Mutating a minibinder against an MPN domain protein

The site on this target, an MPN domain-containing protein from Chloroflexota, mixes leucines, a proline and a tryptophan with charged and polar side chains. A binder has to cover the greasy groups without cutting the polar ones off from water or other hydrogen-bond partners.

Target sequence: MVAEAFVVRIPRTMYSEMVAHVTAGYPNEACGLLASKDGRVVKNYPTPNAAEHPDDFSEISPQDLLRIANDIDTYDGEMFAYYHSHPRSEAYPSARDIEWARRNGLYYIIFSLQYHPEPPYARVFSIQADGSVSEGKLELTD

Starting binder, 80 residues: MIKIETEEDFALALQYARQGTPPDDEKLFRRKIEGIIKAYAKGLRAAGASEDEVKRKVEKAKKFVELYFKINEGRYSLNQ

The predicted pose of the binder on its target:
């Protein structure tokens, strides 16, 4: 049996919001969360980057995480994906990104701004508990 | 002692503890979190919460700390 690439579907307007958010953060890393309900991505939570060194780390503050978790609870949603940007490198997870993502079970979306001011591009990954990386396909929906 | 009576108070205390702790000193940060949880239990009792309510809210706060570390902790585990 051949393993098929998984697909992550994101509303086009939501993707545009994510692009704007990560572009505005350049030259720092930007980050945020996506939530789903009933198998569909329903909300984008762009966040300020709370890292002490935001040029090569991303971090969601406790207050922003509380706000997001409580908001997701209001519509019985689930956290779905974490996204962040690489200001100077390709859209592939670093060893640090892999160690991080393998523990939280979210889909992992990476934007690259390495060709800034050209528009960023994104790739999506599923990272398993053993650290194995599977790349999926991003589909934009209307 | 800082009054911690709500989830918002708890998250703010956690944020201050993060900001006041060197990024590579996870052990110190975890020790501060233990103190914040104790202060939250005390604040809840001072605000009139029953012991059942204190237990429930402290358990929820501990789960929130787990979520925070799951989302952010990977940044520090590679330093060990």
């Amino acid at each position: 049996m051949v393993a098929e690439a998984f697909v992550v579907r994101i509303p086009r307007t939501m993707y545009s919001e994510m692009v704007a958010h990560v572009t505005a953060g350049y030259p720092n890393e930007a980050c945020g969360l996506l939530a789903s309900k009933d198998g569909r991505v329903v909300k984008n939570y762009p966040t300020p980057n709370a890292a002490e060194h935001p040029d090569d780390f991303s971090e969601i503050s406790p207050q922003d995480l509380l706000r997001i978790a409580n908001d997701i609870d209001t519509y019985d949603g689930e956290m779905f994906a974490y996204y962040h940007s690489h200001p100077r490198s390709e859209a592939y997870p670093s060893a640090r990104d892999i160690e991080w993502a393998r523990r939280n079970g979210l889909y992992y979306i990476i934007f690259s701004l390495q060709y800034h001011p050209e528009p960023p591009y994104a790739r999506v990954f599923s990272i398993q508990a053993d650290g194995s990386v599977s790349e999926g396909k991003l589909e934009l929906t209307d | 002692m800082i009054k911690i009576e709500t989830e918002e108070d708890f998250a703010l205390a956690l944020q201050y503890a993060r900001q006041g702790t060197p990024p590579d000193d996870e052990k110190l940060f975890r020790r501060k979190i233990e103190g914040i949880i104790k202060a939250y239990a005390k604040g809840l009792r001072a605000a009139g919460a029953s012991e059942d309510e204190v237990k429930r809210k402290v358990e929820k706060a501990k789960k929130f700390v787990e979520l925070y570390f799951k989302i952010n902790e990977g940044r520090y585990s590679l330093n060990q």

All structures and binding outcomes here are computed, not measured. Each candidate carries mutations in the binder and is compared with the baseline, the best design so far.

Candidate 1 combines A11T, F64W and I71Y. Ala11, in helix 1, touches target Gln63 and Leu66. In helix 3, Phe64 covers target Pro62, Leu65 and Leu66, while Ile71 meets target Leu65 and hydrogen-bonds through its backbone to target Trp100. With these mutations, the complex is predicted to form far less readily. No reliable pose emerges. Three larger side chains may crowd the interface, but none can be blamed individually.

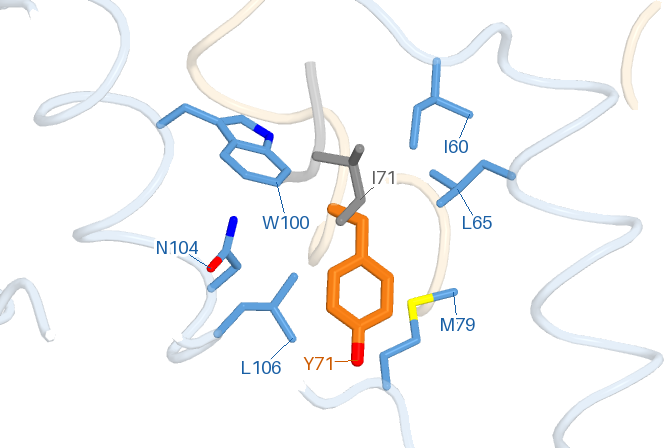
I71Y near target Leu65, Met79 and Trp100, with the old side chain gray, the new one orange and target residues blue. Each close-up shows one of several predicted models, with close polar atoms joined by dashes; some don't hold up in repeat predictions, and the text doesn't count them.

Candidate 2 makes E7Y in helix 1, where Glu7 lies against target Leu66. Against the baseline, the computed outcome is negative for binding. The binder's placement becomes uncertain, so contacts cannot explain why a ring fails to help beside a leucine.

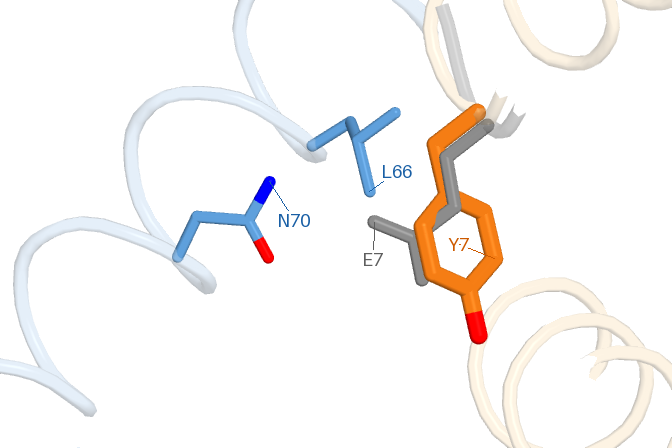
E7Y beside target Leu66 and Asn70.

Candidate 3 makes Q15E. Gln15, in helix 1, touches target Pro62 and Gln63 and hydrogen-bonds to the latter. With Q15E in place, the binder is predicted to roughly match the baseline, which is retained. Glu15 keeps only the Pro62 contact, and binder Arg75 leaves target Trp100. The bond to Gln63 seems dispensable, perhaps because water serves as well.

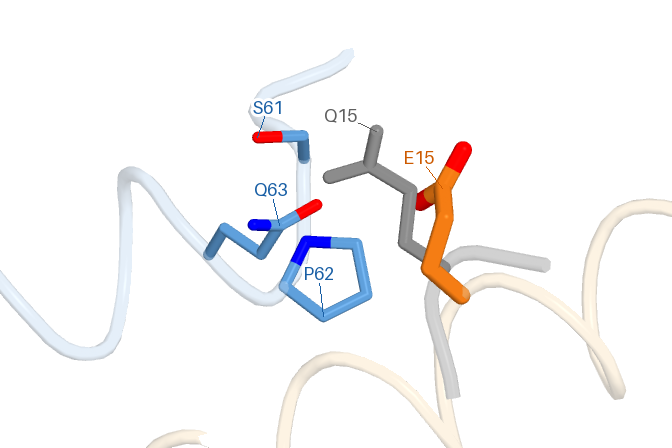
Q15E near target Pro62 and Gln63.

Candidate 4 combines E7Q, R18N and S77D. Glu7 meets target Leu66, Arg18 in helix 1 grazes target Glu59, and Ser77 in the final loop brushes target Arg103. This complex is expected to form far less readily, and no dependable pose is found. Removing a positive charge near Glu59 could contribute, though the mutations are not separated.

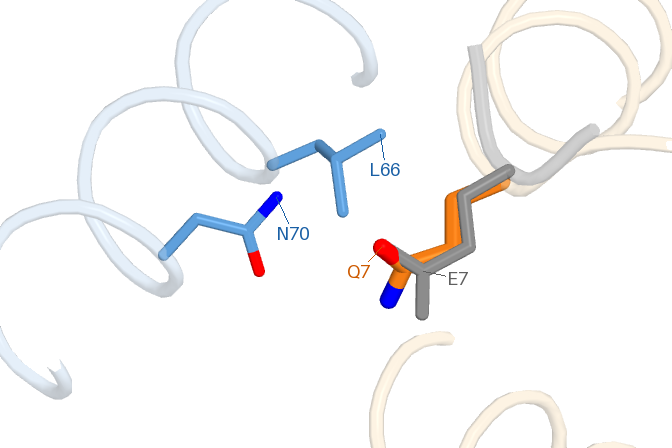
E7Q beside target Leu66 and Asn70.

Candidate 5 makes Y68K in helix 3. Tyr68 hydrogen-bonds to target Glu59 and rests against target Pro62 and Leu65. The computed outcome is strongly negative for binding, with no trustworthy pose. Lysine could in principle pair with the glutamate, but its flexible, charged chain probably covers the nonpolar residues poorly.

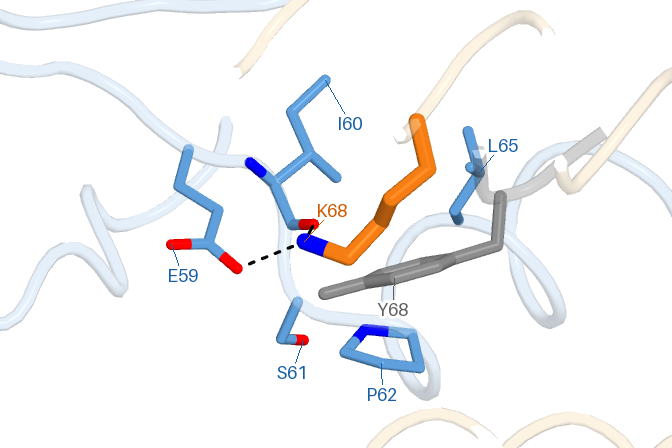
Y68K near target Glu59, Pro62 and Leu65.

Candidate 6 makes E73F in helix 3, where Glu73 grazes target Arg103. With E73F in place, the binder is predicted to outperform the baseline by far, and it becomes the new baseline. Phe73 only skims target Trp100. However, binder Ile71 gains target Tyr82 and binder Asn72 gains target Ile60, while binder Arg75 draws back from Trp100. The benefit may be indirect, from a better-seated end of helix 3.

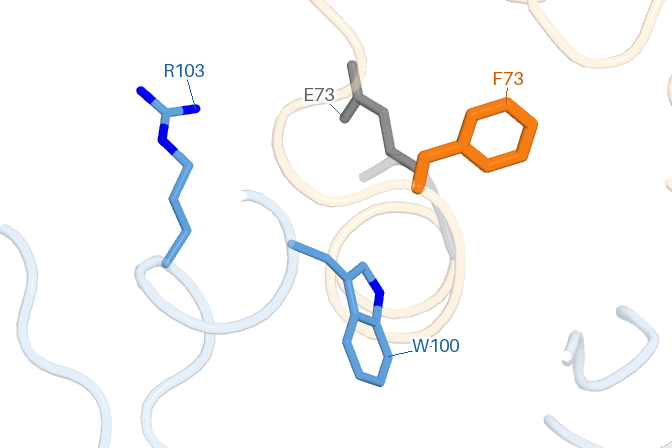
E73F near target Trp100 and Arg103.

Candidate 7 makes Y68I, replacing the tyrosine that spans target Glu59, Pro62 and Leu65. The complex is predicted to form less readily. Ile68 still touches Pro62 and Leu65 but cannot hydrogen-bond to Glu59. Since lysine cost more against its own baseline, nonpolar coverage seems to be the basic need, with tyrosine's hydroxyl probably adding to it.

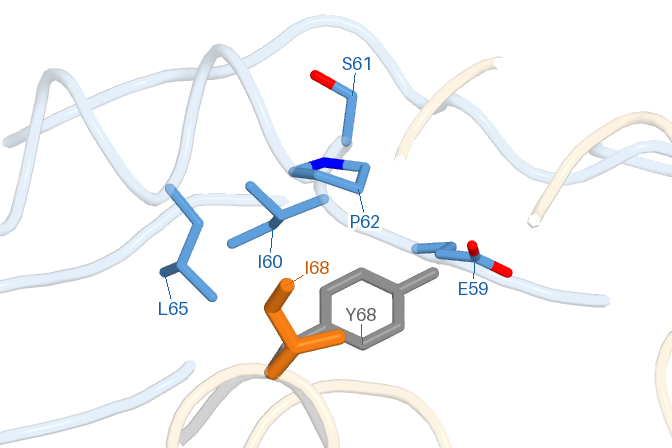
Y68I near target Glu59, Pro62 and Leu65.

Candidate 8 combines P23S, Y68K and R75M. Besides Tyr68, with its contacts to target Glu59, Pro62 and Leu65, it alters two loop residues: Pro23, which brushes target Glu52, and Arg75, which brushes target Trp100. The computed outcome is strongly negative for binding, and the pose is unresolved. Y68K alone did similar damage earlier, so little can be learned about the other two.

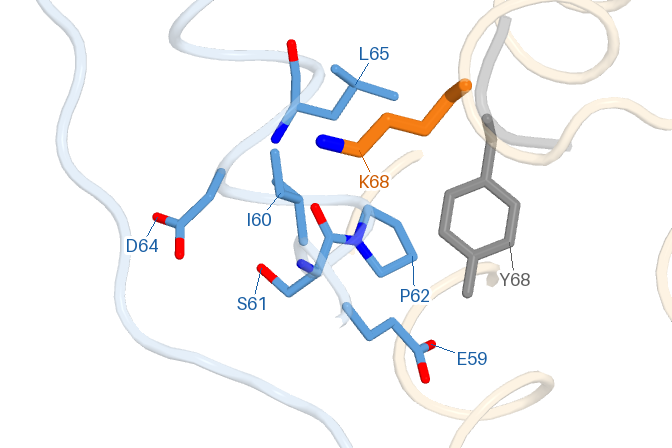
Y68K near target Glu59, Pro62 and Leu65, with the variant laid onto the earlier design's pose.

Candidate 9 makes F69L in helix 3, where Phe69 only just reaches target Trp100. With F69L in place, the binder is predicted to underperform the baseline. Leu69 has no lasting target contact, and the pose shifts. Binder Arg75 gains a backbone hydrogen bond to target Arg103, but binder Lys70 loses one to target Asn104, and binder Asn72 loses its packing against target Ile60. The ring may help hold helix 3 in position.

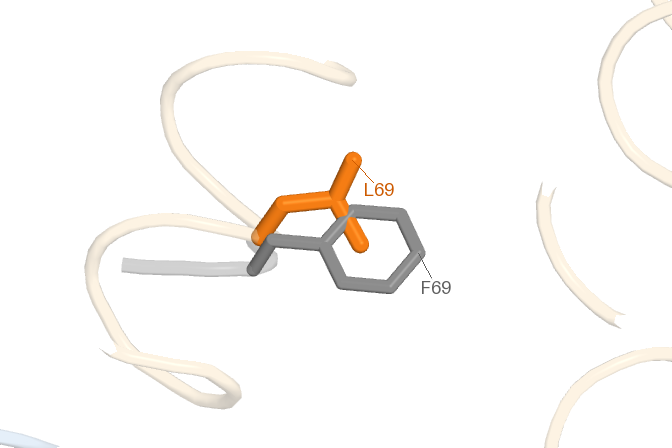
F69L, with no target residue close enough to be drawn.

Candidate 10 makes G35P in helix 2, where Gly35 has no regular contact with the target. The complex is predicted to form more readily, so this becomes the baseline. Pro35 also stays clear of the target, but binder Pro23 now settles against target Glu52. Proline usually disrupts helices; here it might reposition the preceding loop, though the contacts do not establish that.

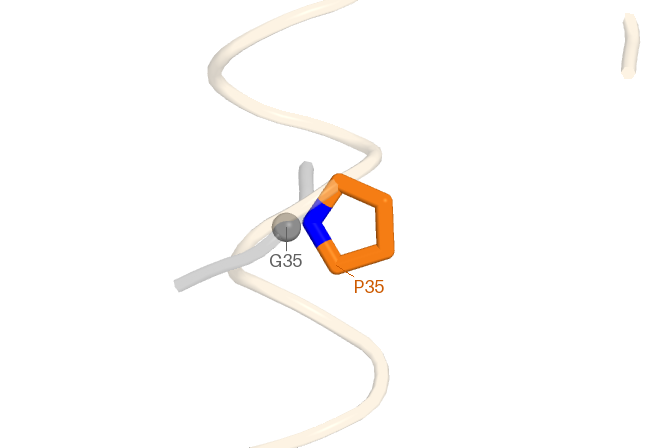
G35P, with no target residue near enough to be drawn.

Candidate 11 combines Q15Y, Y76R and L78F. Gln15 touches target Pro62 and hydrogen-bonds to target Gln63, while loop residues Tyr76 and Leu78 have no stable target contact in this baseline. The computed outcome is essentially flat for binding, and the baseline stays. Tyr15 touches Pro62 and Gln63 without the hydrogen bond, Arg76 grazes target Arg103, and Phe78 remains unengaged. These positions look tolerant, although opposing effects could cancel.

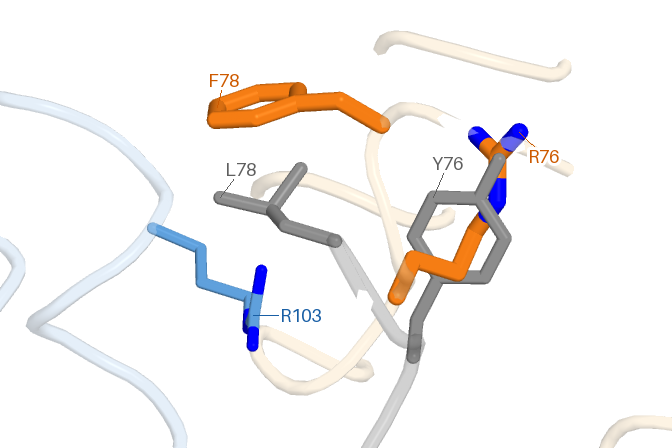
Y76R and L78F near target Arg103.

Candidate 12 combines L14I, K70E and Y76K. Leu14 in helix 1 touches target Pro62, Lys70 in helix 3 makes a backbone hydrogen bond to target Trp100, and Tyr76 has no steady partner. With these in place, the binder is predicted to fall far below the baseline. Ile14 keeps Pro62, Glu70 loses the bond and merely brushes target Arg103 and Asn104, and Lys76 reaches target Phe57 and Arg96. Altered shape at position 14 or reversed charge at 70 could be responsible, but neither is isolated.

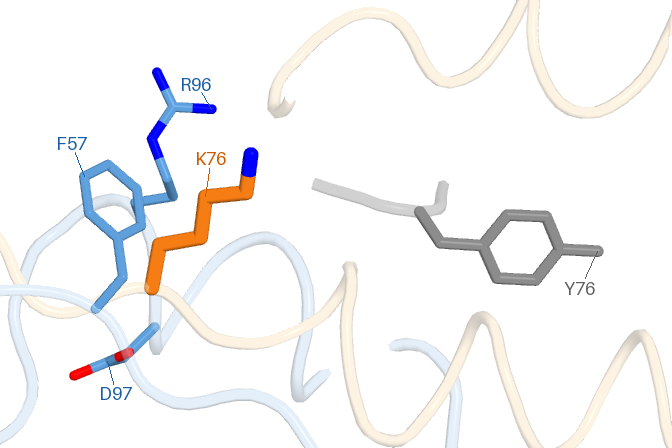
Y76K near target Phe57 and Arg96, with the old binder laid onto the new pose.

Candidate 13 makes F64I, replacing the ring that covers target Pro62, Leu65 and Leu66. The complex is expected to form far less readily. Ile64 reaches only Leu66. Binder Gln15 parts from target Gln63, and binder Pro23 from target Glu52. A hydrogen bond from binder Lys60 to target Asn70 and a contact from binder Arg75 to target Arg96 appear, without compensating. Isoleucine is probably too small to bridge the patch.

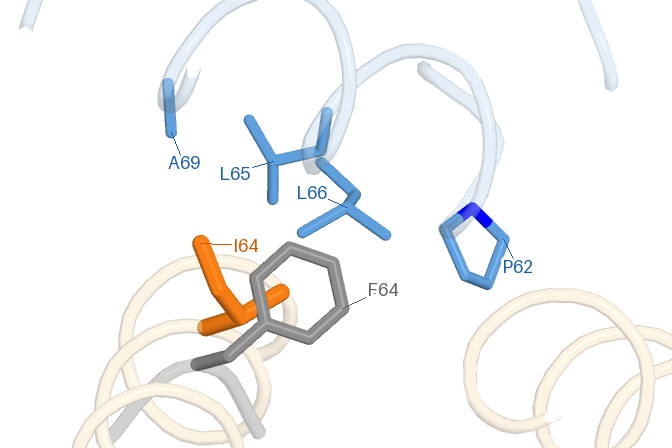
F64I near target Pro62, Leu65 and Leu66.

Candidate 14 makes L14F, where Leu14 lies against target Pro62. The computed outcome is strongly negative for binding. Phe14 keeps that contact, and binder Lys60 bonds to target Asn70. However, binder Gln15 and Lys70 lose their hydrogen bonds to target Gln63 and Trp100, and binder Pro23 leaves target Glu52. Leucine's shape seems to fit here, and a ring may displace its neighbors.

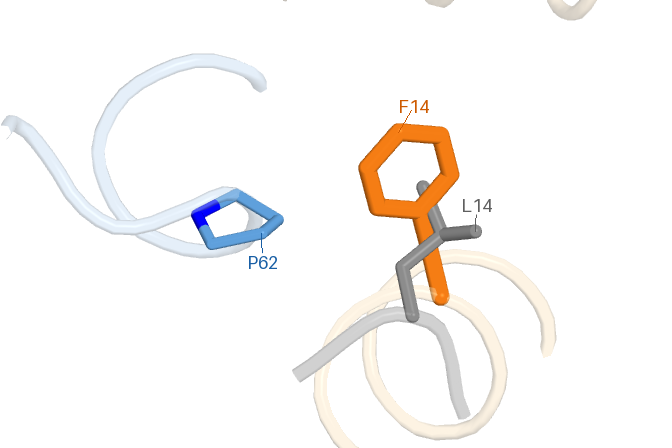
L14F beside target Pro62.

Candidate 15 makes Y68R, again replacing the tyrosine that contacts target Glu59, Pro62 and Leu65. With Y68R in place, the binder is predicted to underperform the baseline by far, and no credible pose results. As with lysine, a possible salt bridge apparently cannot replace nonpolar coverage.

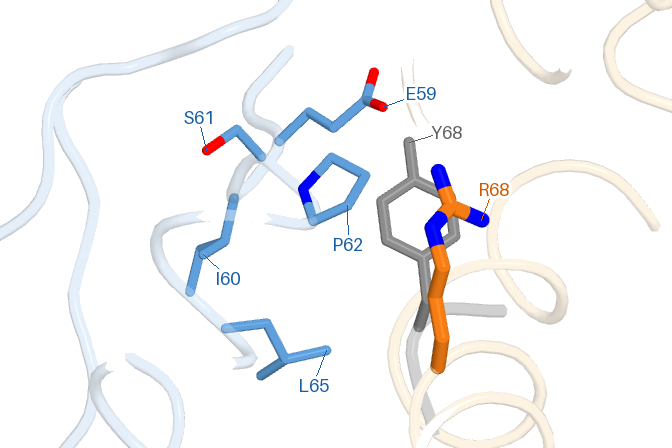
Y68R near target Glu59, Pro62 and Leu65.

Candidate 16 combines Q15A, E26L and Y76T. Gln15 contacts target Pro62 and Gln63, whereas Glu26 in helix 2 and Tyr76 have no consistent target contact. The complex is predicted to form more readily, and all three mutations are kept. Ala15 touches only Pro62, while Leu26 and Thr76 stay off the target. Binder Lys70, Ile71 and Phe73 gain target Arg103, Met79 and Glu59, respectively, as Lys70 and Ile71 lose their backbone hydrogen bonds to target Trp100. Helix 3 appears to reseat, but no single mutation can take the credit.

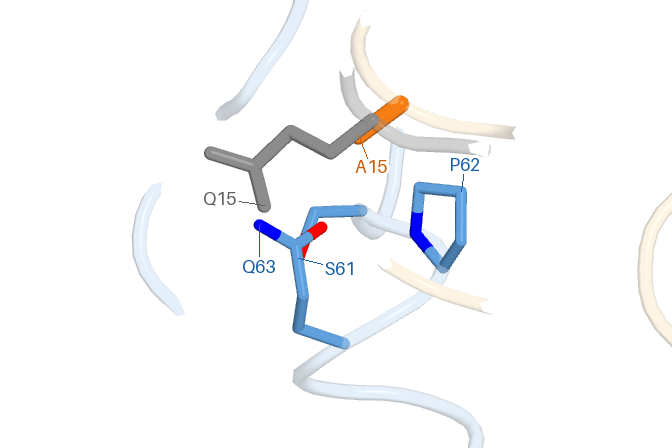
Q15A near target Pro62 and Gln63.

This last candidate is the best overall. It carries Q15A, E26L, G35P, E73F and Y76T, has a confidently modelled interface, and is predicted to bind far better than the starting design.

Final binder: MIKIETEEDFALALAYARQGTPPDDLKLFRRKIEPIIKAYAKGLRAAGASEDEVKRKVEKAKKFVELYFKINFGRTSLNQ

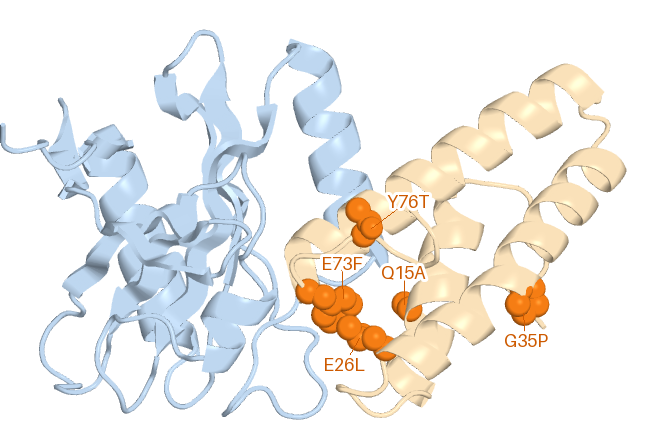
The final complex, with the target pale blue, the binder pale orange and side chains that differ from the start as orange spheres.

The predictions favor well-fitted nonpolar coverage of target Pro62, Leu65 and Leu66. In the binder, that means leucine at 14, phenylalanine at 64 and tyrosine at 68, whose hydroxyl also serves target Glu59. Binder Ala11 and Leu67 extend the coverage, and Ile71 reaches target Leu33, Met79 and Tyr82, though none of these three is tested alone. The final model adds a salt bridge from binder Arg18 to target Glu59, and hydrogen bonds from binder Asn72 and Gly74 to the backbones of target Ile60 and Trp100, respectively.

Outside that core, the predictions favor phenylalanine at binder positions 69 and 73 and proline at 35, probably for indirect reasons, while position 15 needs no hydrogen bond to target Gln63. They disfavor positive charge at 68, isoleucine in place of the ring at 64 or 68, and aromatic bulk at 7 or 14.